Reviewing a minibinder against a carboxypeptidase inhibitor

The starting design is a 94-residue minibinder that rests its second helix and third strand against a carboxypeptidase inhibitor from Obtectomera. All structures here are model-generated, and all binding effects are predicted from them, not measured.

Starting design: SSEEFERVLERFRRAIRDAGFEPDEVVRIESRYRAAVLSVRVPKRDVRRLLEALERASREAYEEFPDDPNLRIRIKARPRRGTIRVAVKDLGPQ

Target: MKFLLFCAMCILVYGNSEDDFCEIDSIEQEDPCRREGGLCTVAEDCPSDIRARTGLCPKQQKDGIECCYGVSVKETRCRKHGGECFSKGYCSQSLIYEEASDCPEGNDCCILV

A model of the two together, with the target as the first chain:
């Protein structure tokens, strides 16, 4: 029952939003991975050359979750990449995340942290 | 504290330099909270090695300040852009 309400709220927030963002947002961030500087992520969605060692998300490892030194390849939201949307020309070219899907027209996603 | 934040940043700078690279501080925030981002240009073949050095530095930072609930460290690699970044935040009570 609670799981169904959670999924319904995710759908309502995004309207026609993708199930991928809901799935990403449901992943618990676990301390072993956090202490290594990573993010618990669906292992198949973390590029293989930036995966951390296995077992750093032990509560979710059986569900295919592992620690990643990046974000899911399915994540395109600016703030999830550590950025903010600013007017074009405001952000240094070296800080722009060009693949951001959620900044308004006329803005760039500027990676701050 | 400001001293803890700077010690953690210096730990990462040292780890990057010991691995043979030069860090560039690309973001600094010192207002209601402290944050900085170090960026490193790294060839794709060296990404794994630098990540291992940075994960050790992250563990050591948390071990040095185990009672600081506001310390946040994030390591993010973008091999296709040829960079690895380390974000250090001290969120502090607001």

The binder's helix meets target Arg35, Glu36 and the loop around Ile50. Its strand forms backbone hydrogen bonds with target Gly37 and Tyr69, while neighboring strands cover target Leu112 and Val113. Replacements are always in the binder, and each trial modifies the current lead, initially this design.

Trial 1 changes glutamate 55 to arginine, serine 58 to alanine, arginine 81 to aspartate and arginine 85 to glycine. The originals bond to target Arg53, Arg35, Ile96 and Ser94, respectively. Computed binding holds about level, and the lead stays. Arg55 pairs with target Glu36 but sits near positive Arg53, apparently trading one repulsion for another, and the other positions lose their hydrogen bonds.

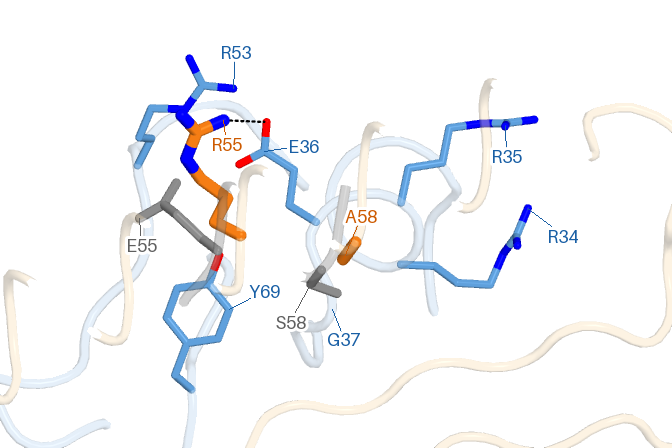
Glutamate 55 to arginine and serine 58 to alanine (old gray, new orange), near target Glu36 and Arg53 (blue). These views use one predicted model apiece and draw its polar contacts as dashes; a bond that most other predictions lack is treated as absent in the text.

Trial 2 takes arginine 59 to histidine, arginine 74 to histidine, arginine 78 to threonine and lysine 89 to alanine. Arg59 pairs with target Glu36, Arg74 and Lys89 touch target Leu39 and Val113, and Arg78 grazes target Ile111. Predicted affinity falls sharply. No reliable complex emerges, possibly because so much positive charge disappears.

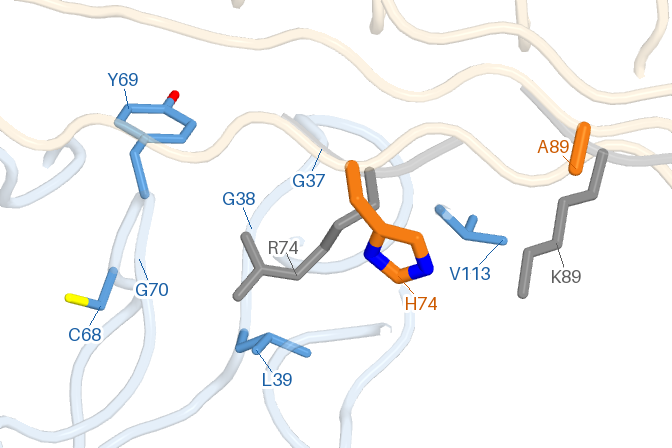
Arginine 74 to histidine and lysine 89 to alanine, near target Leu39 and Val113.

Trial 3 changes leucine 51 to phenylalanine, isoleucine 73 to lysine and arginine 78 to lysine. Leu51 nestles against target Ile50 and Tyr69, while the others make only glancing contact. The calculation strongly disfavors the set. Its placement is uncertain, though phenylalanine may be too bulky here.

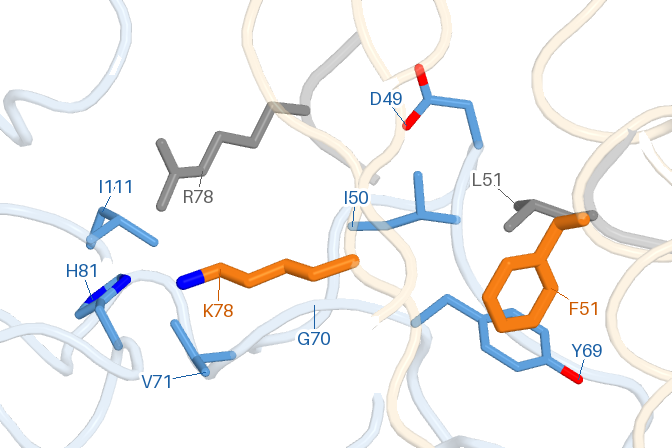
Leucine 51 to phenylalanine and arginine 78 to lysine, overlaid on the earlier pose near target Ile50 and Ile111.

Trial 4 combines arginine 48 to glutamate, arginine 59 to phenylalanine, lysine 76 to leucine and arginine 81 to tyrosine. The originals bond to target Asp49, Glu36, His81 and Ile96, respectively. The predicted loss is large, with no dependable pose. Glutamate near target Asp49 could be repelled.

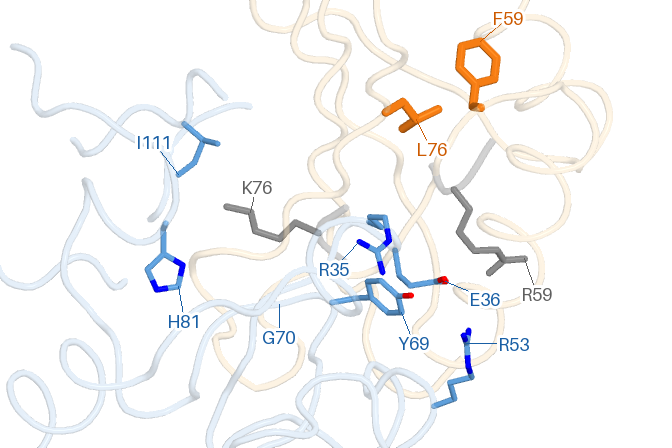
Lysine 76 to leucine and arginine 59 to phenylalanine, near target His81 and Glu36.

Trial 5 changes serine 58 to glutamate, arginine 78 to tryptophan and arginine 85 to asparagine. Ser58 and Arg85 bond to the target backbone at Arg35 and Ser94, and Arg78 is peripheral. Computed binding goes down steeply. The geometry is unresolved, but glutamate might crowd and repel target Glu36.

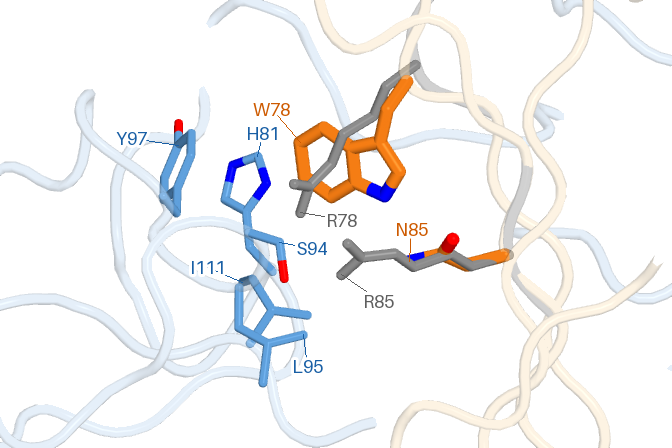
Arginine 78 to tryptophan and arginine 85 to asparagine, overlaid on the earlier pose near target Ser94 and Ile111.

Trial 6 takes phenylalanine 5 to tyrosine, arginine 78 to glycine and arginine 81 to leucine. Only Arg81 has a firm contact, with the backbone of target Ile96. Predicted affinity falls far, leaving no trustworthy pose. Leucine's side chain cannot hydrogen-bond, and glycine may loosen the strand.

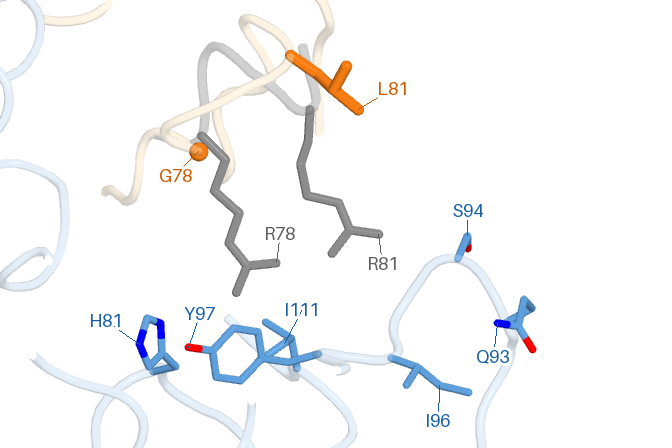
Arginine 81 to leucine and arginine 78 to glycine, near target Ile96 and Ile111.

Trial 7 changes valine 47 to threonine, serine 58 to threonine, arginine 59 to lysine and proline 79 to glutamine. Pro79 and, faintly, Val47 touch target Asp49 and Ile50, while the others engage target Arg35 and Glu36. A large predicted loss follows. Without a reliable pose, contacts cannot explain it.

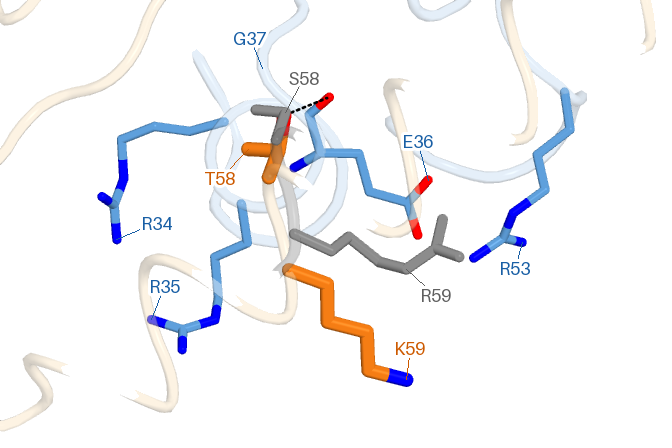
Serine 58 to threonine and arginine 59 to lysine, near target Arg35 and Glu36.

Trial 8 changes arginine 74 to glutamate, isoleucine 75 to alanine and lysine 76 to isoleucine. This stretch bonds to the target backbone at Gly70, Gly37 and His81. It is heavily disfavored by the calculation and finds no convincing placement. Alanine may leave a gap beside target Tyr69.

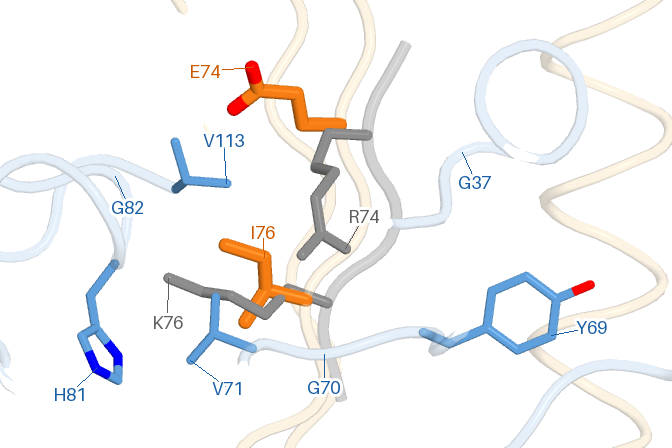
Arginine 74 to glutamate and lysine 76 to isoleucine, near target Gly70 and His81.

Trial 9 combines isoleucine 29 to proline, lysine 76 to histidine and isoleucine 84 to valine. Only Lys76 steadily contacts the target, at the His81 backbone. Predicted affinity rises sharply, and all three replacements enter the current lead. His76 lies against target Gly70, Val71 and His81, suggesting that a compact ring fits there, though its effect is not isolated. Binder Ser58 gains a hydrogen bond to target Gly37 and Arg81 a salt bridge to target Glu98, while binder Val27 and Arg74 each lose a contact.

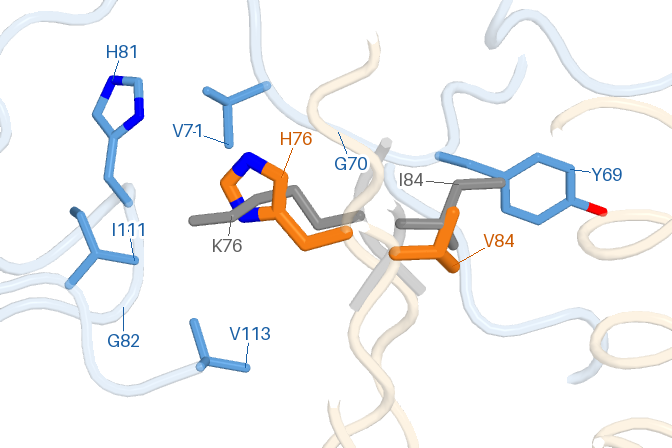
Lysine 76 to histidine and isoleucine 84 to valine, near target Gly70, Val71 and His81.

Trial 10 takes arginine 13 to glutamate, histidine 76 to isoleucine, arginine 78 to aspartate and arginine 81 to glutamate. His76 and Arg81 hold the contacts just described, and the others touch little or nothing. Computed binding goes down. Ile76 only skims the target and the Glu98 salt bridge disappears, both plausible costs.

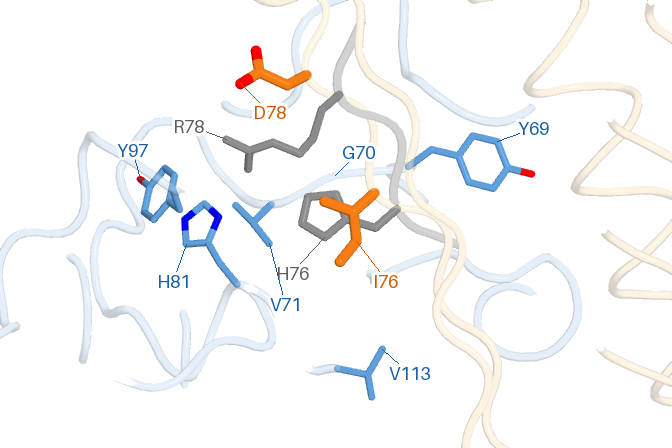
Histidine 76 to isoleucine and arginine 78 to aspartate, near target Gly70 and His81.

Trial 11 changes glutamate 30 to alanine, alanine 77 to valine, proline 79 to valine and alanine 87 to leucine. Ala77 and Pro79 meet target Ile50, Ala87 brushes target Val113, and Glu30 has no steady partner. The calculation disfavors the combination. Both valines reach target Ile50, but Val79 lacks proline's contact with target Asp49 and may relax the loop.

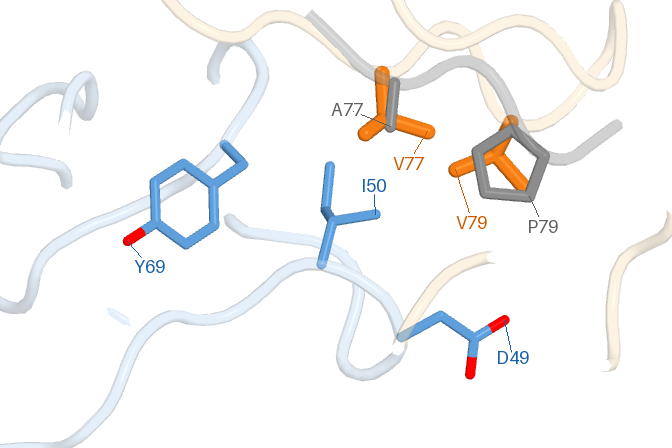
Alanine 77 to valine and proline 79 to valine, near target Asp49 and Ile50.

Trial 12 takes arginine 48 to methionine, arginine 59 to alanine and arginine 78 to glutamate. Arg48 bonds to the target backbone at Asp49 and Arg51, Arg59 pairs with target Glu36, and Arg78 grazes target His81 and Tyr97. The result is a large predicted loss. All three new residues hardly reach the target, so lost polar anchors are a likely cause.

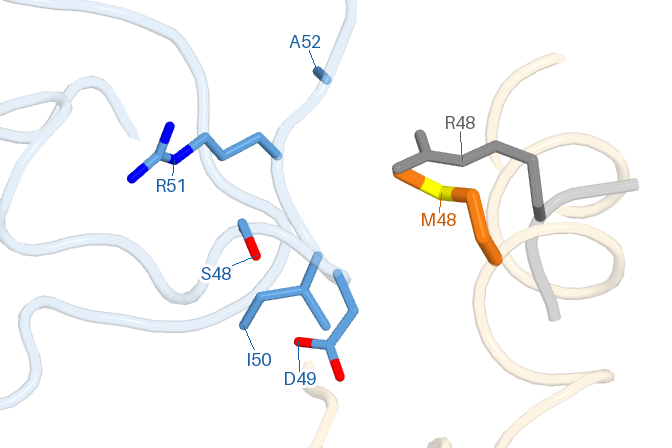
Arginine 48 to methionine, near target Asp49 and Arg51.

Trial 13 changes valine 37 to phenylalanine, glutamate 55 to histidine, arginine 59 to tyrosine and tyrosine 62 to glutamine. The originals contact target Val113, Arg53, Glu36 and Arg35, respectively. Predicted affinity falls steeply. The pose is uncertain, but removing salt bridges while adding rings may spoil the fit.

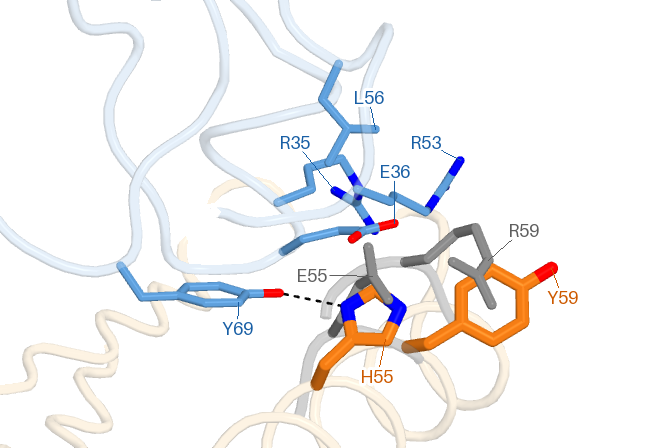
Glutamate 55 to histidine and arginine 59 to tyrosine, near target Glu36 and Arg53.

Trial 14 combines proline 29 to isoleucine, arginine 78 to aspartate and arginine 81 to glutamate. Only Arg81 is firmly engaged, with target Ser94, Ile96 and Glu98. Computed binding goes down greatly, and none of the new residues holds a contact. The same acids appear in trial 10's smaller loss, hinting that binder Pro29 helps indirectly, although other replacements differ too.

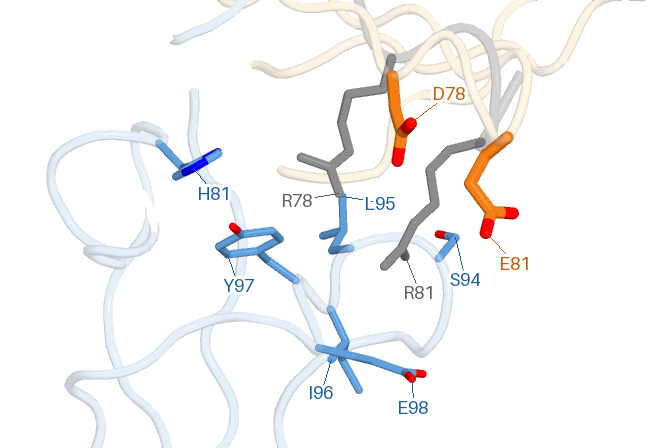
Arginine 81 to glutamate and arginine 78 to aspartate, near target Ile96 and Glu98.

Trial 15 changes lysine 44 to glycine, histidine 76 to threonine, arginine 78 to asparagine and arginine 81 to aspartate. Lys44 and Arg78 are peripheral, His76 covers the patch around target Val71, and Arg81 pairs with target Glu98. Predicted affinity falls. Thr76 retains only target Gly70 and Asp81 disengages, which probably weakens both patches.

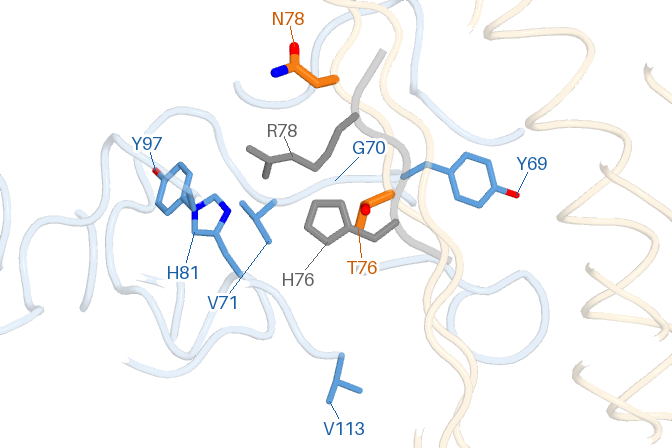
Histidine 76 to threonine and arginine 78 to asparagine, near target Gly70 and His81.

Trial 16 takes alanine 77 to tyrosine, valine 84 to isoleucine and arginine 85 to glycine. Ala77 meets target Ile50 and Tyr69, Arg85 now bonds to target Ile111 and Val113, and Val84 has no steady partner. The calculation strongly disfavors this variant. Gly85 loses those bonds. Tyr77 keeps alanine's contacts, but its bulk may explain why binder Leu51 leaves target Ile50.

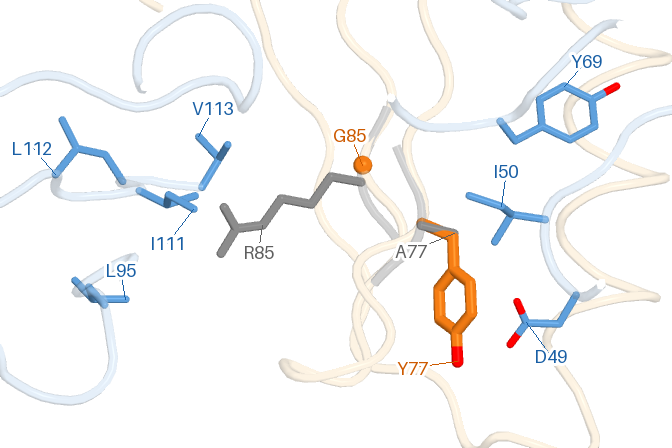
Alanine 77 to tyrosine and arginine 85 to glycine, near target Ile50 and Val113.

Trial 17 changes serine 31 to leucine, lysine 44 to arginine, glutamate 55 to proline and lysine 89 to methionine. Glu55 bonds to target Arg53 and Tyr69 but lies against negative Glu36, while the others touch little or nothing. There is a predicted gain, and all four replacements join the current lead. Pro55 rests on target Glu36 and Tyr69, and binder Leu31, Arg28 and Glu30 engage target Leu112. Arg44 and Met89 hold no steady contact, and His76 leaves target His81. Added packing and reduced repulsion may outweigh proline's usual cost in a helix.

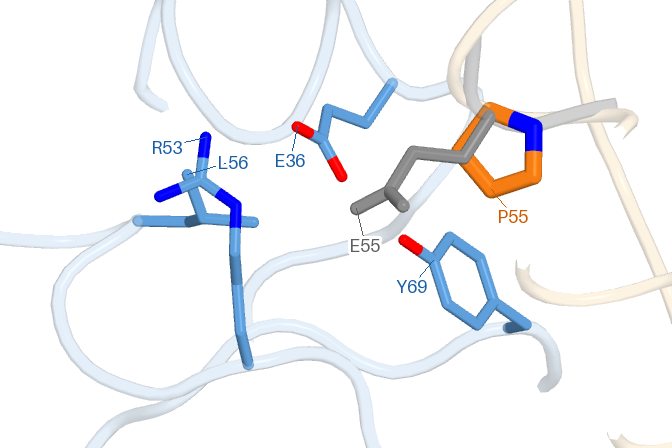
Glutamate 55 to proline, near target Glu36, Arg53 and Tyr69.

The best design overall carries the replacements from trials 9 and 17, with a confidently modelled interface and a large predicted gain over the start.

Final design: SSEEFERVLERFRRAIRDAGFEPDEVVRPELRYRAAVLSVRVPRRDVRRLLEALPRASREAYEEFPDDPNLRIRIHARPRRGTVRVAVMDLGPQ

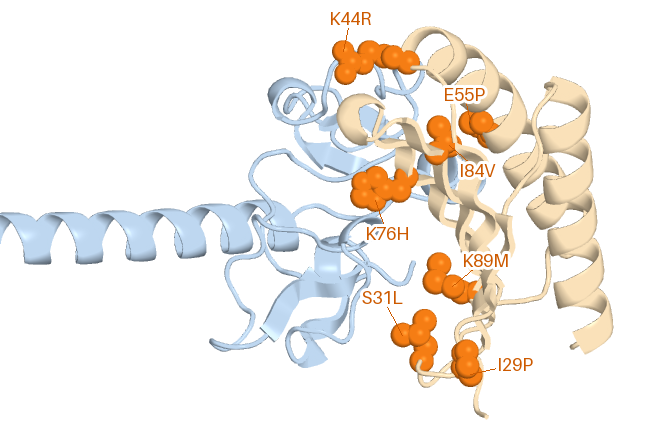
The final complex, with the target pale blue, the binder pale orange and side chains differing from the start as orange spheres.

Against this target, the predictions favor a strand whose Ile75 and Ala77 bond to the target backbone at Gly37 and Tyr69, with a histidine ring at 76 between them. They favor binder arginines at 48 and 85 for backbone hydrogen bonds and at 59 for target Glu36, plus a small hydrogen-bonding serine at 58. Modest nonpolar side chains at binder positions 51, 77 and 79 suit target Ile50, while binder Leu31 and Val37 cover the target's hydrophobic tail. Binder position 55, between opposite target charges, appears not to need a charge itself.

Because replacements always come in groups, these preferences remain inferences. The predictions argue against large rings beside target Ile50, against acids at binder positions 78 and 81 together, and against giving up binder Arg59, whose every replacement accompanies a large predicted loss.